User: The target is RcdA, the regulator of CtrA degradation from Rhodospirillales, possibly just one domain of it: MVTYLDSTYQEALSLTKEARDYLANRASNRHPWLKPEDRLQICCESMRLTTRLTQVVAWLLMQRAVLNGEVSLDEARKPDNRISGQGVCEPSDKLPDGADPRMVDLMGRSHQLYMRVARLDSQLDRADRAKKKAP
The starting design is a 94-residue minibinder: KKEKDDEDDEEKFMEKYEKAFLNMLEIVEKYLEKYHEKEEEREKDKKDDDDDEEEEKKERFRRWYRGFKKQREQFEENVRSVARLLERLRRLRR

Modelled complex:
């Protein structure tokens, strides 16, 4: 139980630190060699990166609170406490040609991490909800 | 002059969101580190009767979590706002 949360927790922390370091470096994150439209796209993706990380972290902190007895499992299953932001976080658009490779890497890793957490969150409901699956 | 005004607005917009990115990520990182440290501290300091303190910690966490949710919702709206700006720029002929 703790092992899966702990490894995901460390991955989220590492990715957050890397994202913050990258986004603090204006020489790398502003892409002055790109067209203004592409630079704005990079900015939009940087916001998506940040949103993905905050959603993941919020979910992880809630699950840890459940394990610590600080929040009941029933409270954690309330809609306000579940992973959210799907409309912003699930899309994965290709970055413009010429995007800094570090930005490309961060976008891919944040997407995979968000989707993994979303799958884990959906599993909270599997034991309670029967879904029709036609073979 | 129109192009200069548009570029100035775009740059100010990007700088504003850049500050928001960094601030949010710093808060997240600090909370992640503090939550881990408190877990270790609780394991060492499990002795006294502190039921009132435990209930206050739970309520403090819940209040913080609700505030954090509002911040995440605001950030989602910011992404949509930037996307609308991007659509406007793609319609401009310069």
How does it sit on the target?

Reply: All structures and substitution effects here come from computer prediction, not measurement. The binder lays two helices along a mostly helical target surface. On its first helix, M14, F21, M24, L25, V28 and L32 follow a largely uncharged strip that includes target L40, M47, T50, T54, V57 and L13. Its second helix adds F61, W64, Y65, F68 and F75, and reaches target L40 and Q41 with L86. Salt bridges line the edges.

User: Would you expect K58→A/E76→S to loosen the binder's hold?

Reply: Yes, the predicted hold is far looser. On the second helix, K58 lies against target E70 and hydrogen bonds to the G69 backbone, while E76 bonds to target Q55 and touches V88. The short replacements probably cannot reach that far, but no reliable arrangement of the complex emerges, and neither can be blamed alone.

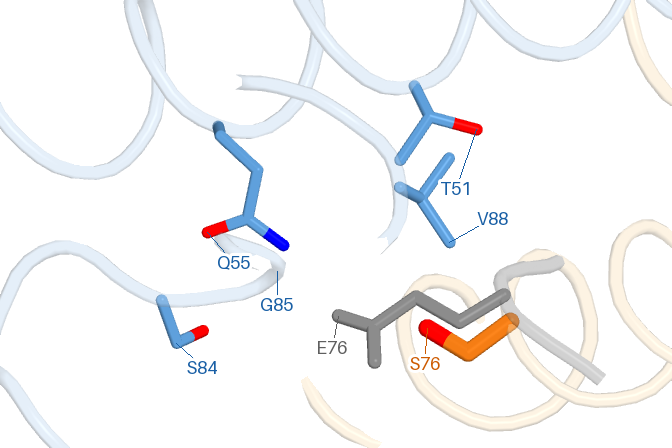
E76→S near target T51, Q55 and V88, with the old side chain gray, the new one orange and target residues blue. In every panel, a dashed line is a polar contact in that particular model; a bond that most other predictions lack is treated as absent in the text.

User: Tighter or looser binding after R62→K?

Reply: Neither, really, in the prediction. R62, on the second helix, forms a salt bridge with target E75 and a hydrogen bond to the E70 backbone. Lysine keeps the charge but finds no lasting partner, which suggests these edge contacts are dispensable. The starting design remains the parent sequence.

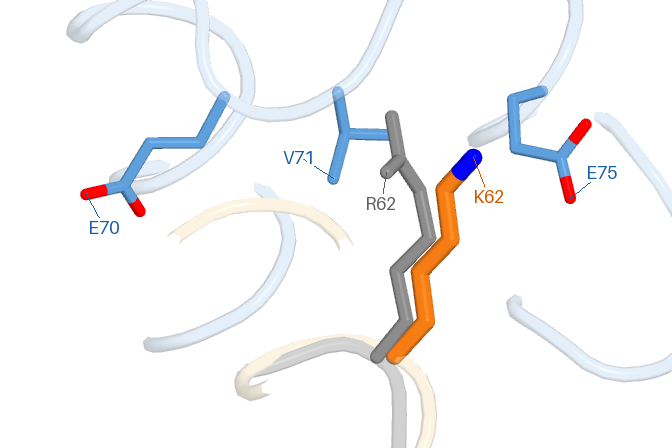
R62→K beside target E70, V71 and E75.

User: Suppose E10→H goes in. What happens to binding?

Reply: Predicted binding stays put. Early in the first helix, E10 only grazes target P36 and L40. Histidine rests against target R39 and L40, but binder E15 loses its salt bridge to target R26. With no net gain, E10 stays.

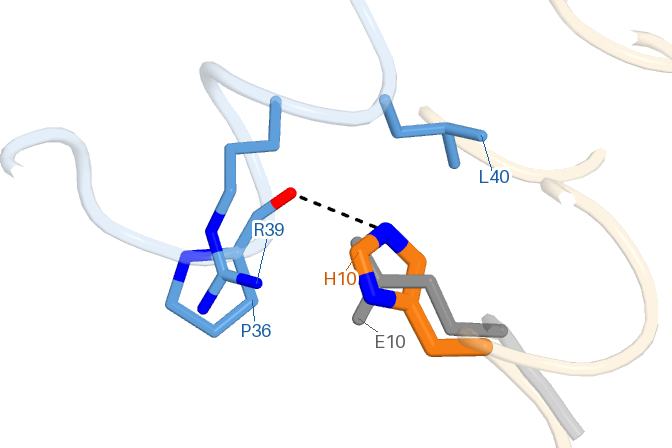
E10→H beside target P36, R39 and L40.

User: How does L22→W/H36→W affect recognition of the target?

Reply: Predicted recognition suffers badly. Both are on the first helix, where L22 fits against target R20, L23 and A24, and H36 just brushes target R64. Tryptophan's bulk may crowd either site, but the binder can no longer be placed with confidence, so the cause is unresolved.

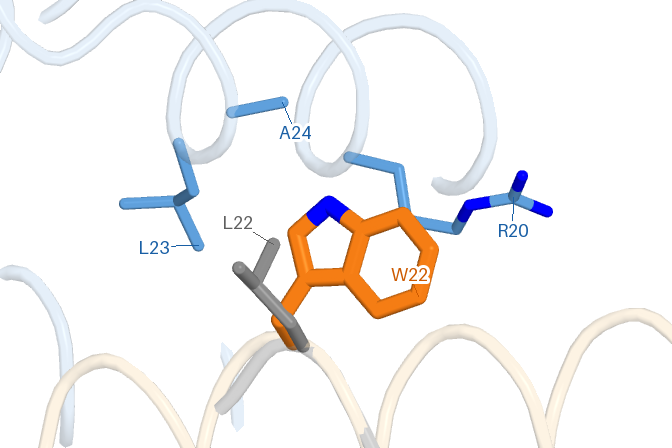
L22→W beside target R20, L23 and A24.

User: Does E15→A give better affinity than the parent sequence has?

Reply: No, the predicted affinity is poorer. Alanine gives up the first helix's salt bridge from E15 to target R26, and binder K69 and V82 lose some packing too. An acid plausibly suits this arginine-rich edge, though that bridge also vanishes with E10→H at no evident cost, so it is an incomplete explanation.

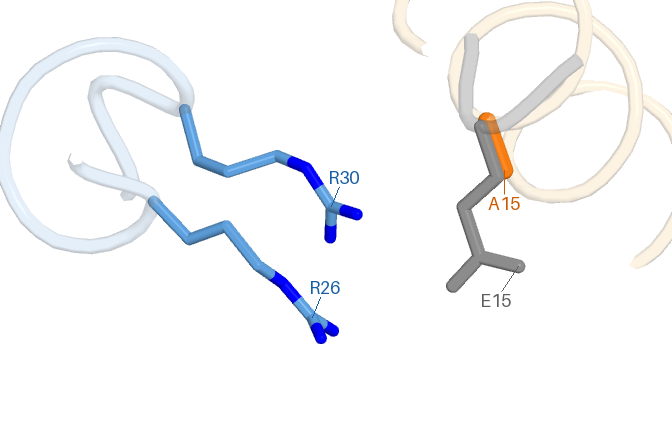
E15→A near target R26 and R30.

User: Could K69→Q/R72→Q cost the binder some of its grip?

Reply: Yes, the modelled grip loosens sharply. Midway along the second helix, K69 pairs with target D80, and R72 stretches across target T54, Q55 and A58. Glutamine removes the charge at both positions and shortens their reach. The prediction settles on no dependable complex, and the two effects cannot be separated.

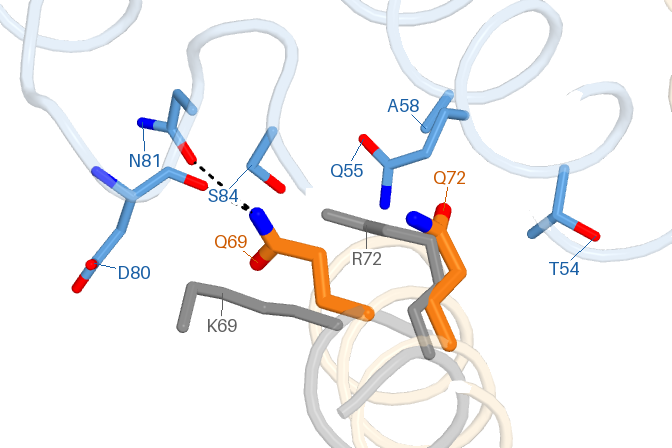
K69→Q and R72→Q near target T54, Q55, A58 and D80.

User: Would you expect F21→L/K69→R to loosen the hold?

Reply: No, the predicted hold is essentially unchanged. Leucine meets the same target residues as phenylalanine, L23, S46 and M47, so a ring seems optional at binder position 21. Arginine at 69 hardly reaches target D80, while binder E11 gains a salt bridge to target R39. Neither substitution is kept.

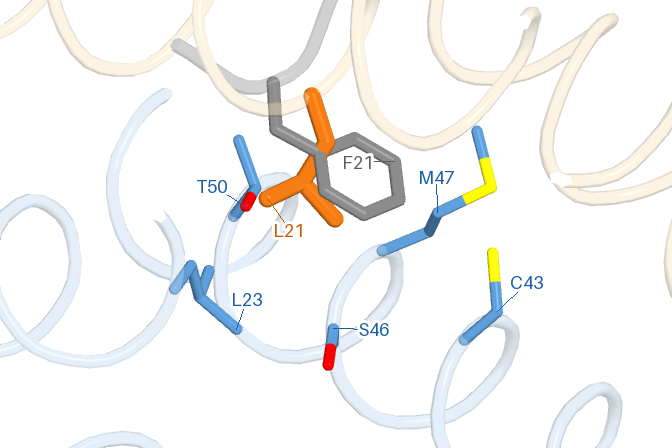
F21→L among target L23, S46 and M47.

User: Tighter or looser after F21→Y?

Reply: Much tighter, as predicted. Tyrosine keeps the contacts with target L23, S46 and M47 and adds T50. Elsewhere on the first helix, Y17 meets target C43 and H36 meets target Y9, though Y35 leaves target L61. The helix may seat better overall, but the new hydroxyl shows no hydrogen bond to the target, and the contacts do not fully explain so large a gain. This design becomes the parent sequence.

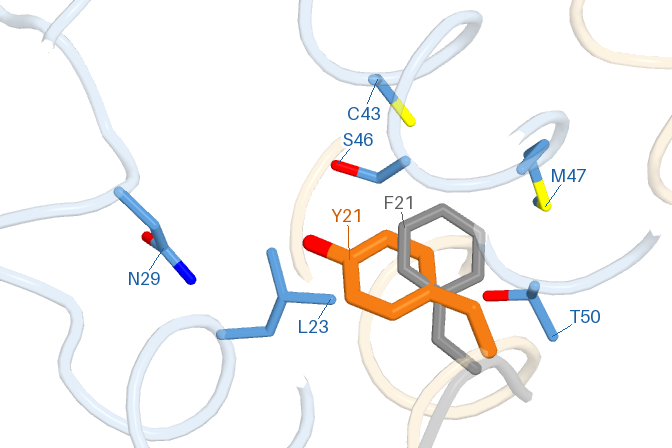
F21→Y among target L23, S46, M47 and T50.

User: What happens to binding with Y65→F/L86→Y?

Reply: Predicted binding increases. On the second helix, F65 gives up tyrosine's hydrogen bond to the target A58 backbone but packs against A58, L61 and M62, a greasy patch suited to a plain ring. Y86 keeps leucine's contacts with target L40, Q41 and C44 and adds a hydrogen bond to Q41. Either substitution could be responsible, and both enter the parent sequence.

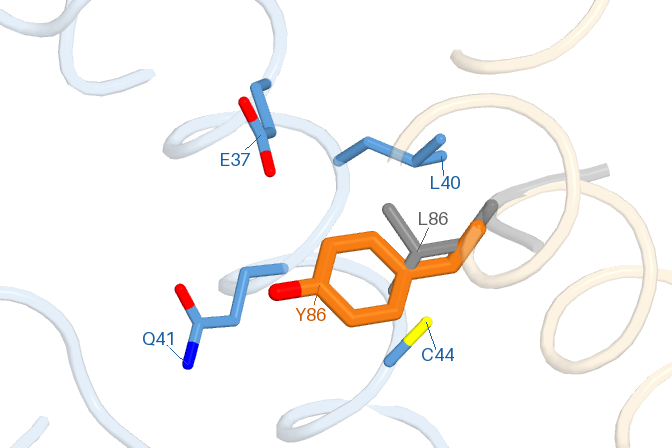
L86→Y beside target L40, Q41 and C44.

User: What is the effect of Y35→F on recognition?

Reply: It looks essentially the same in the prediction. Late in the first helix, either ring lies against target L61 and R64, and F35 also makes a backbone hydrogen bond to R64. Binder Y86 loses its bond to target Q41. The hydroxyl at 35 appears unnecessary, but removing it gains nothing, so Y35 stays.

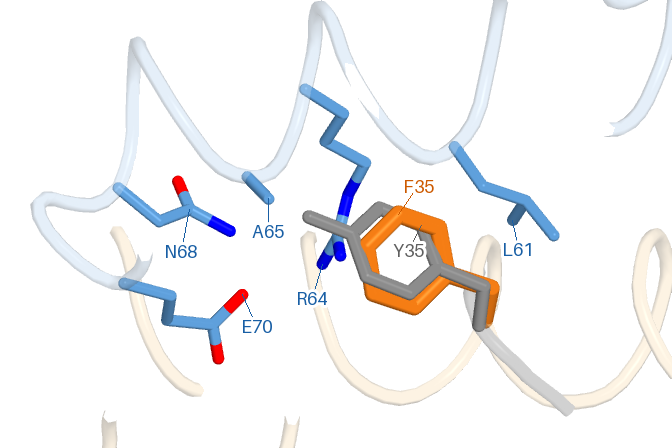
Y35→F beside target L61, R64 and N68.

User: Does L32→K give better affinity than the parent sequence?

Reply: No, poorer affinity is predicted. L32 nestles among target Y9, A12, L13 and V57, with a backbone hydrogen bond to Y9. Lysine holds none of these, and nearby binder Y35 loses target L61. The likely reason is that this hydrophobic patch offers a charged group nothing to make up for shedding its water.

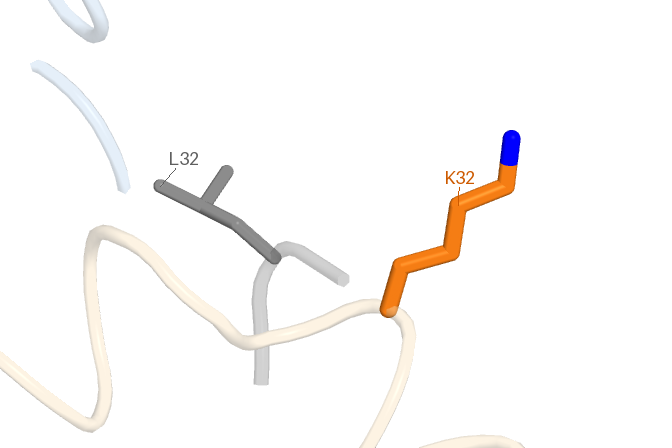
L32→K with the old binder laid onto the new pose, and no target residue close enough to be drawn.

User: Could E76→D cost some grip?

Reply: No, the modelled grip stays as before. In the current parent sequence, E76 only skims target Q55, and the shorter aspartate skims T51 instead. Either acid seems to add little at this edge, and E76 is retained.

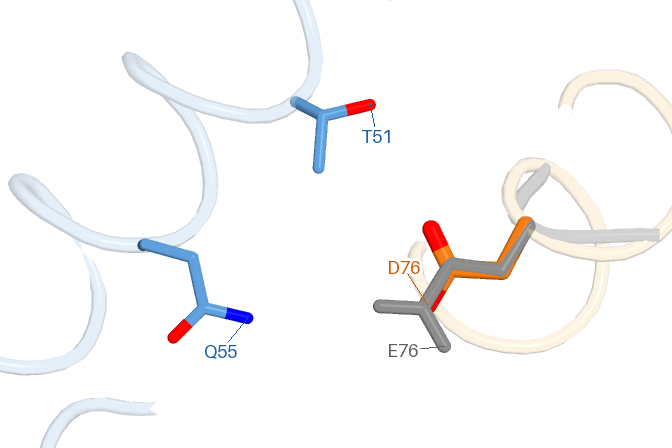
E76→D near target T51 and Q55.

User: Would you expect M24→D/F75→H to loosen the hold?

Reply: Yes, it loosens greatly in the prediction. From opposite helices, M24 covers target T50 and T54, and F75 covers target M47 and T50. D24 hydrogen bonds to T50 but loses T54, while H75 shifts to T54. Polar groups probably make poor replacements for this central nonpolar packing, although this design cannot apportion the loss.

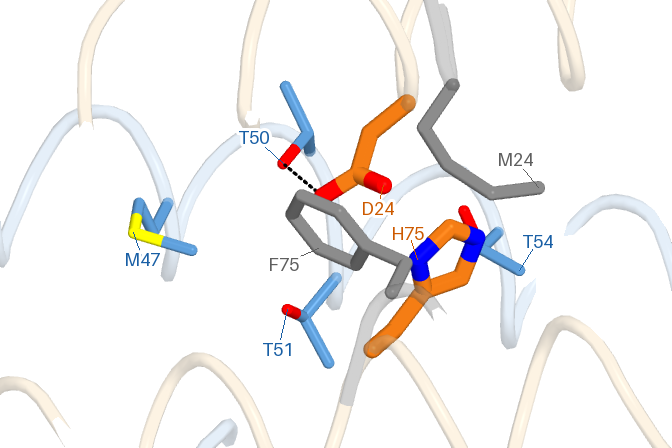
M24→D and F75→H around target M47, T50 and T54.

User: Tighter or looser after V28→L?

Reply: Neither, by the prediction. In the middle of the first helix, V28 touches target T16, T54 and V57. Leucine trades T16 for L53, while binder M24 loses target T54. The site seems to accept a slightly larger hydrophobic side chain without rewarding it, so V28 stays.

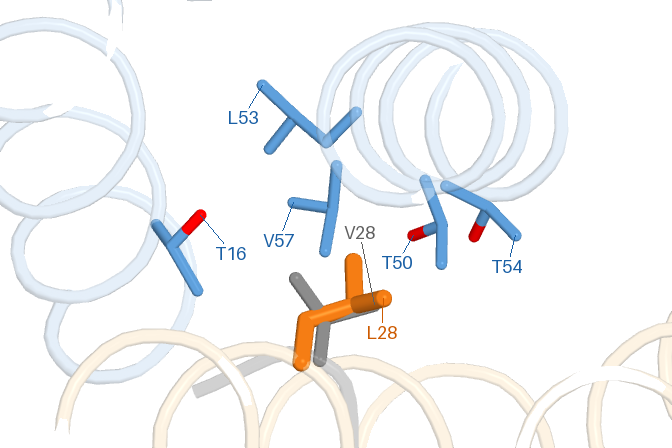
V28→L among target T16, L53, T54 and V57.

User: What happens to binding with M24→D alone?

Reply: Predicted binding decreases steeply. Aspartate scarcely meets target T50 and T54, where methionine packs, and binder V28, E29 and L32 each lose some contact further along the helix. This substitution is therefore sufficient for a large loss, probably because it puts a short, charged side chain in the middle of the interface with no opposite charge to meet it.

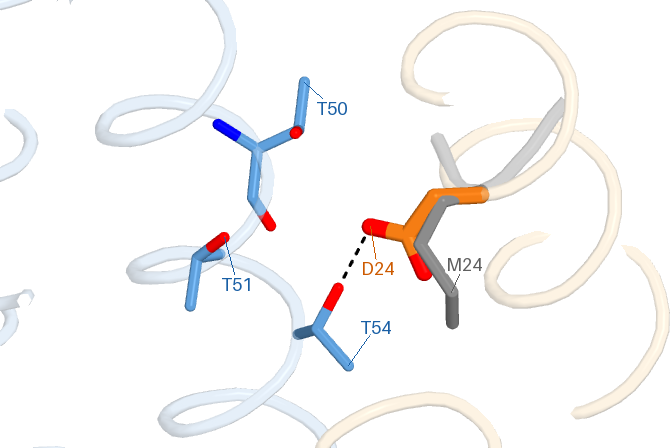
M24→D near target T50, T51 and T54.

User: How does Y86→F affect recognition?

Reply: Predicted recognition is about the same. Phenylalanine retains the packing on target L40, Q41 and C44 and drops the hydrogen bond to Q41. If position 86 contributes to the gain from Y65→F/L86→Y, the ring is a likelier source than the hydroxyl. The parent sequence keeps Y86.

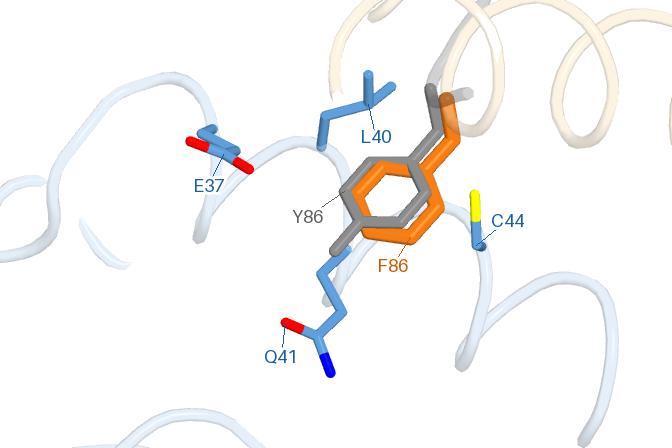
Y86→F beside target L40, Q41 and C44.

User: Does M24→D/V28→L give better affinity than the parent sequence?

Reply: No, the computed affinity is far poorer. L28 again reaches target L53, T54 and V57, but D24 keeps only a faint touch on target T50, and binder Y31 loses target L61. Given the single substitutions, aspartate is the likely cause, and extra bulk one turn away does not compensate.

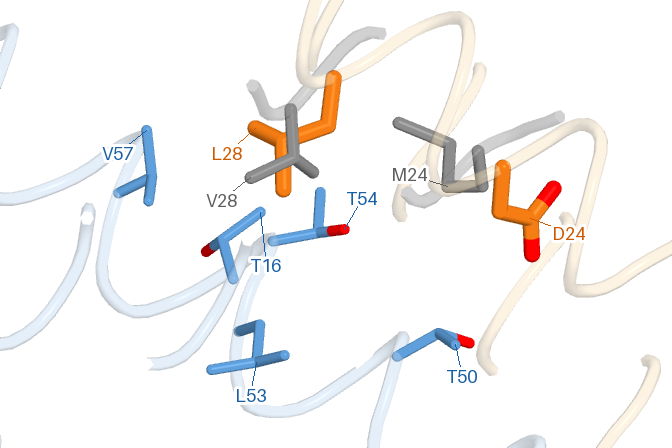
M24→D and V28→L near target T50, L53, T54 and V57.

User: Could Y21→V cost some grip?

Reply: No, the predicted grip is about as before. Valine keeps target S46 and M47 but loses L23 and T50, while binder E11 and E18 gain salt bridges to target R39. Those may compensate, or the later substitutions may have made this position less critical. Either way, tyrosine's contact with T50 is not essential in this background. Y21 stays.

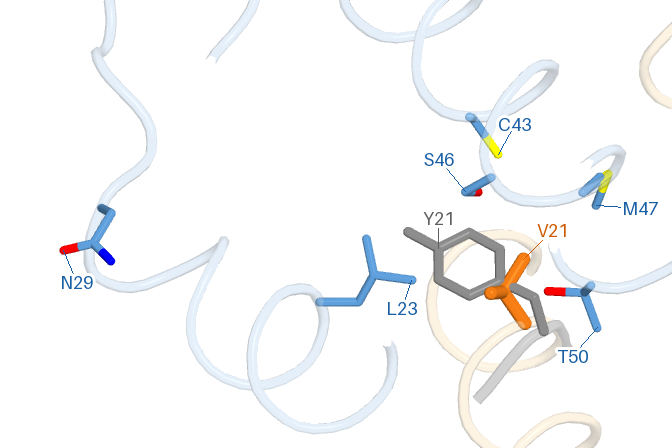
Y21→V among target L23, S46, M47 and T50.

User: Would you expect W64→F/F75→H to loosen the hold?

Reply: Yes, a looser hold is predicted. F64 still rests on target L61 as tryptophan does, whereas H75 loses phenylalanine's packing on target M47 and only brushes T50 and T51. That points toward the more polar histidine, but neither substitution is tested alone, so the attribution is tentative.

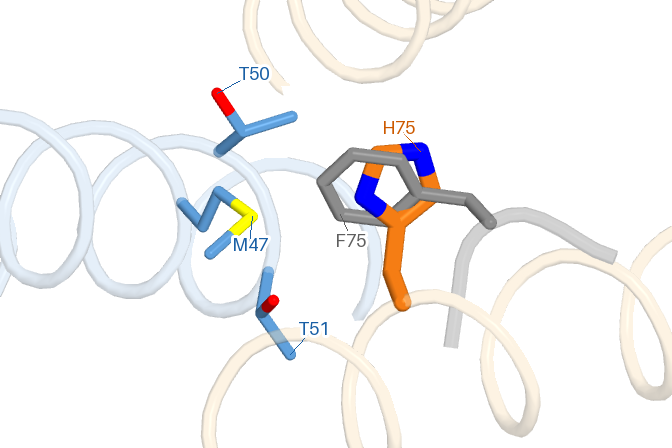
F75→H near target M47, T50 and T51.

User: Which design comes out best overall?

Reply: The one carrying F21→Y/Y65→F/L86→Y. It is predicted to bind far better than the starting design, with a confidently modelled interface.
Its sequence is: KKEKDDEDDEEKFMEKYEKAYLNMLEIVEKYLEKYHEKEEEREKDKKDDDDDEEEEKKERFRRWFRGFKKQREQFEENVRSVARLYERLRRLRR

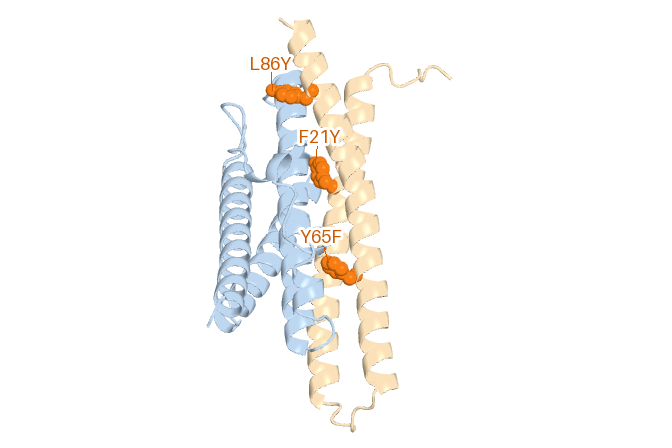
The final complex, with the target pale blue, the binder pale orange and the side chains that differ from the start as orange spheres.

User: What does this target want from a binder?

Reply: The predictions favor nonpolar cover along its helical face. The clearest cases are binder M24 over target T50 and T54, and L32 among target Y9, A12, L13 and V57. Between them, binder position 28 takes valine or leucine. Tyrosine at 21, against target S46 and M47, gives the largest predicted gain, although valine does about as well in the final background.

On the second helix, the predictions favor F65 against target A58, L61 and M62, together with tyrosine or phenylalanine at 86 against target L40, Q41 and C44. F75 over target M47 and T50 also looks worth keeping. The hydroxyls at binder 35 and 86 appear optional.

At the edges, they favor an acid at binder 15, near target R26, while conservative swaps at 62 and 76 make little difference. They disfavor aspartate at 24 and lysine at 32, where a charge replaces nonpolar packing. With the blame unresolved within each pair, they also disfavor shortening K58 and E76 together, neutralizing K69 and R72 together, and placing tryptophan at both 22 and 36.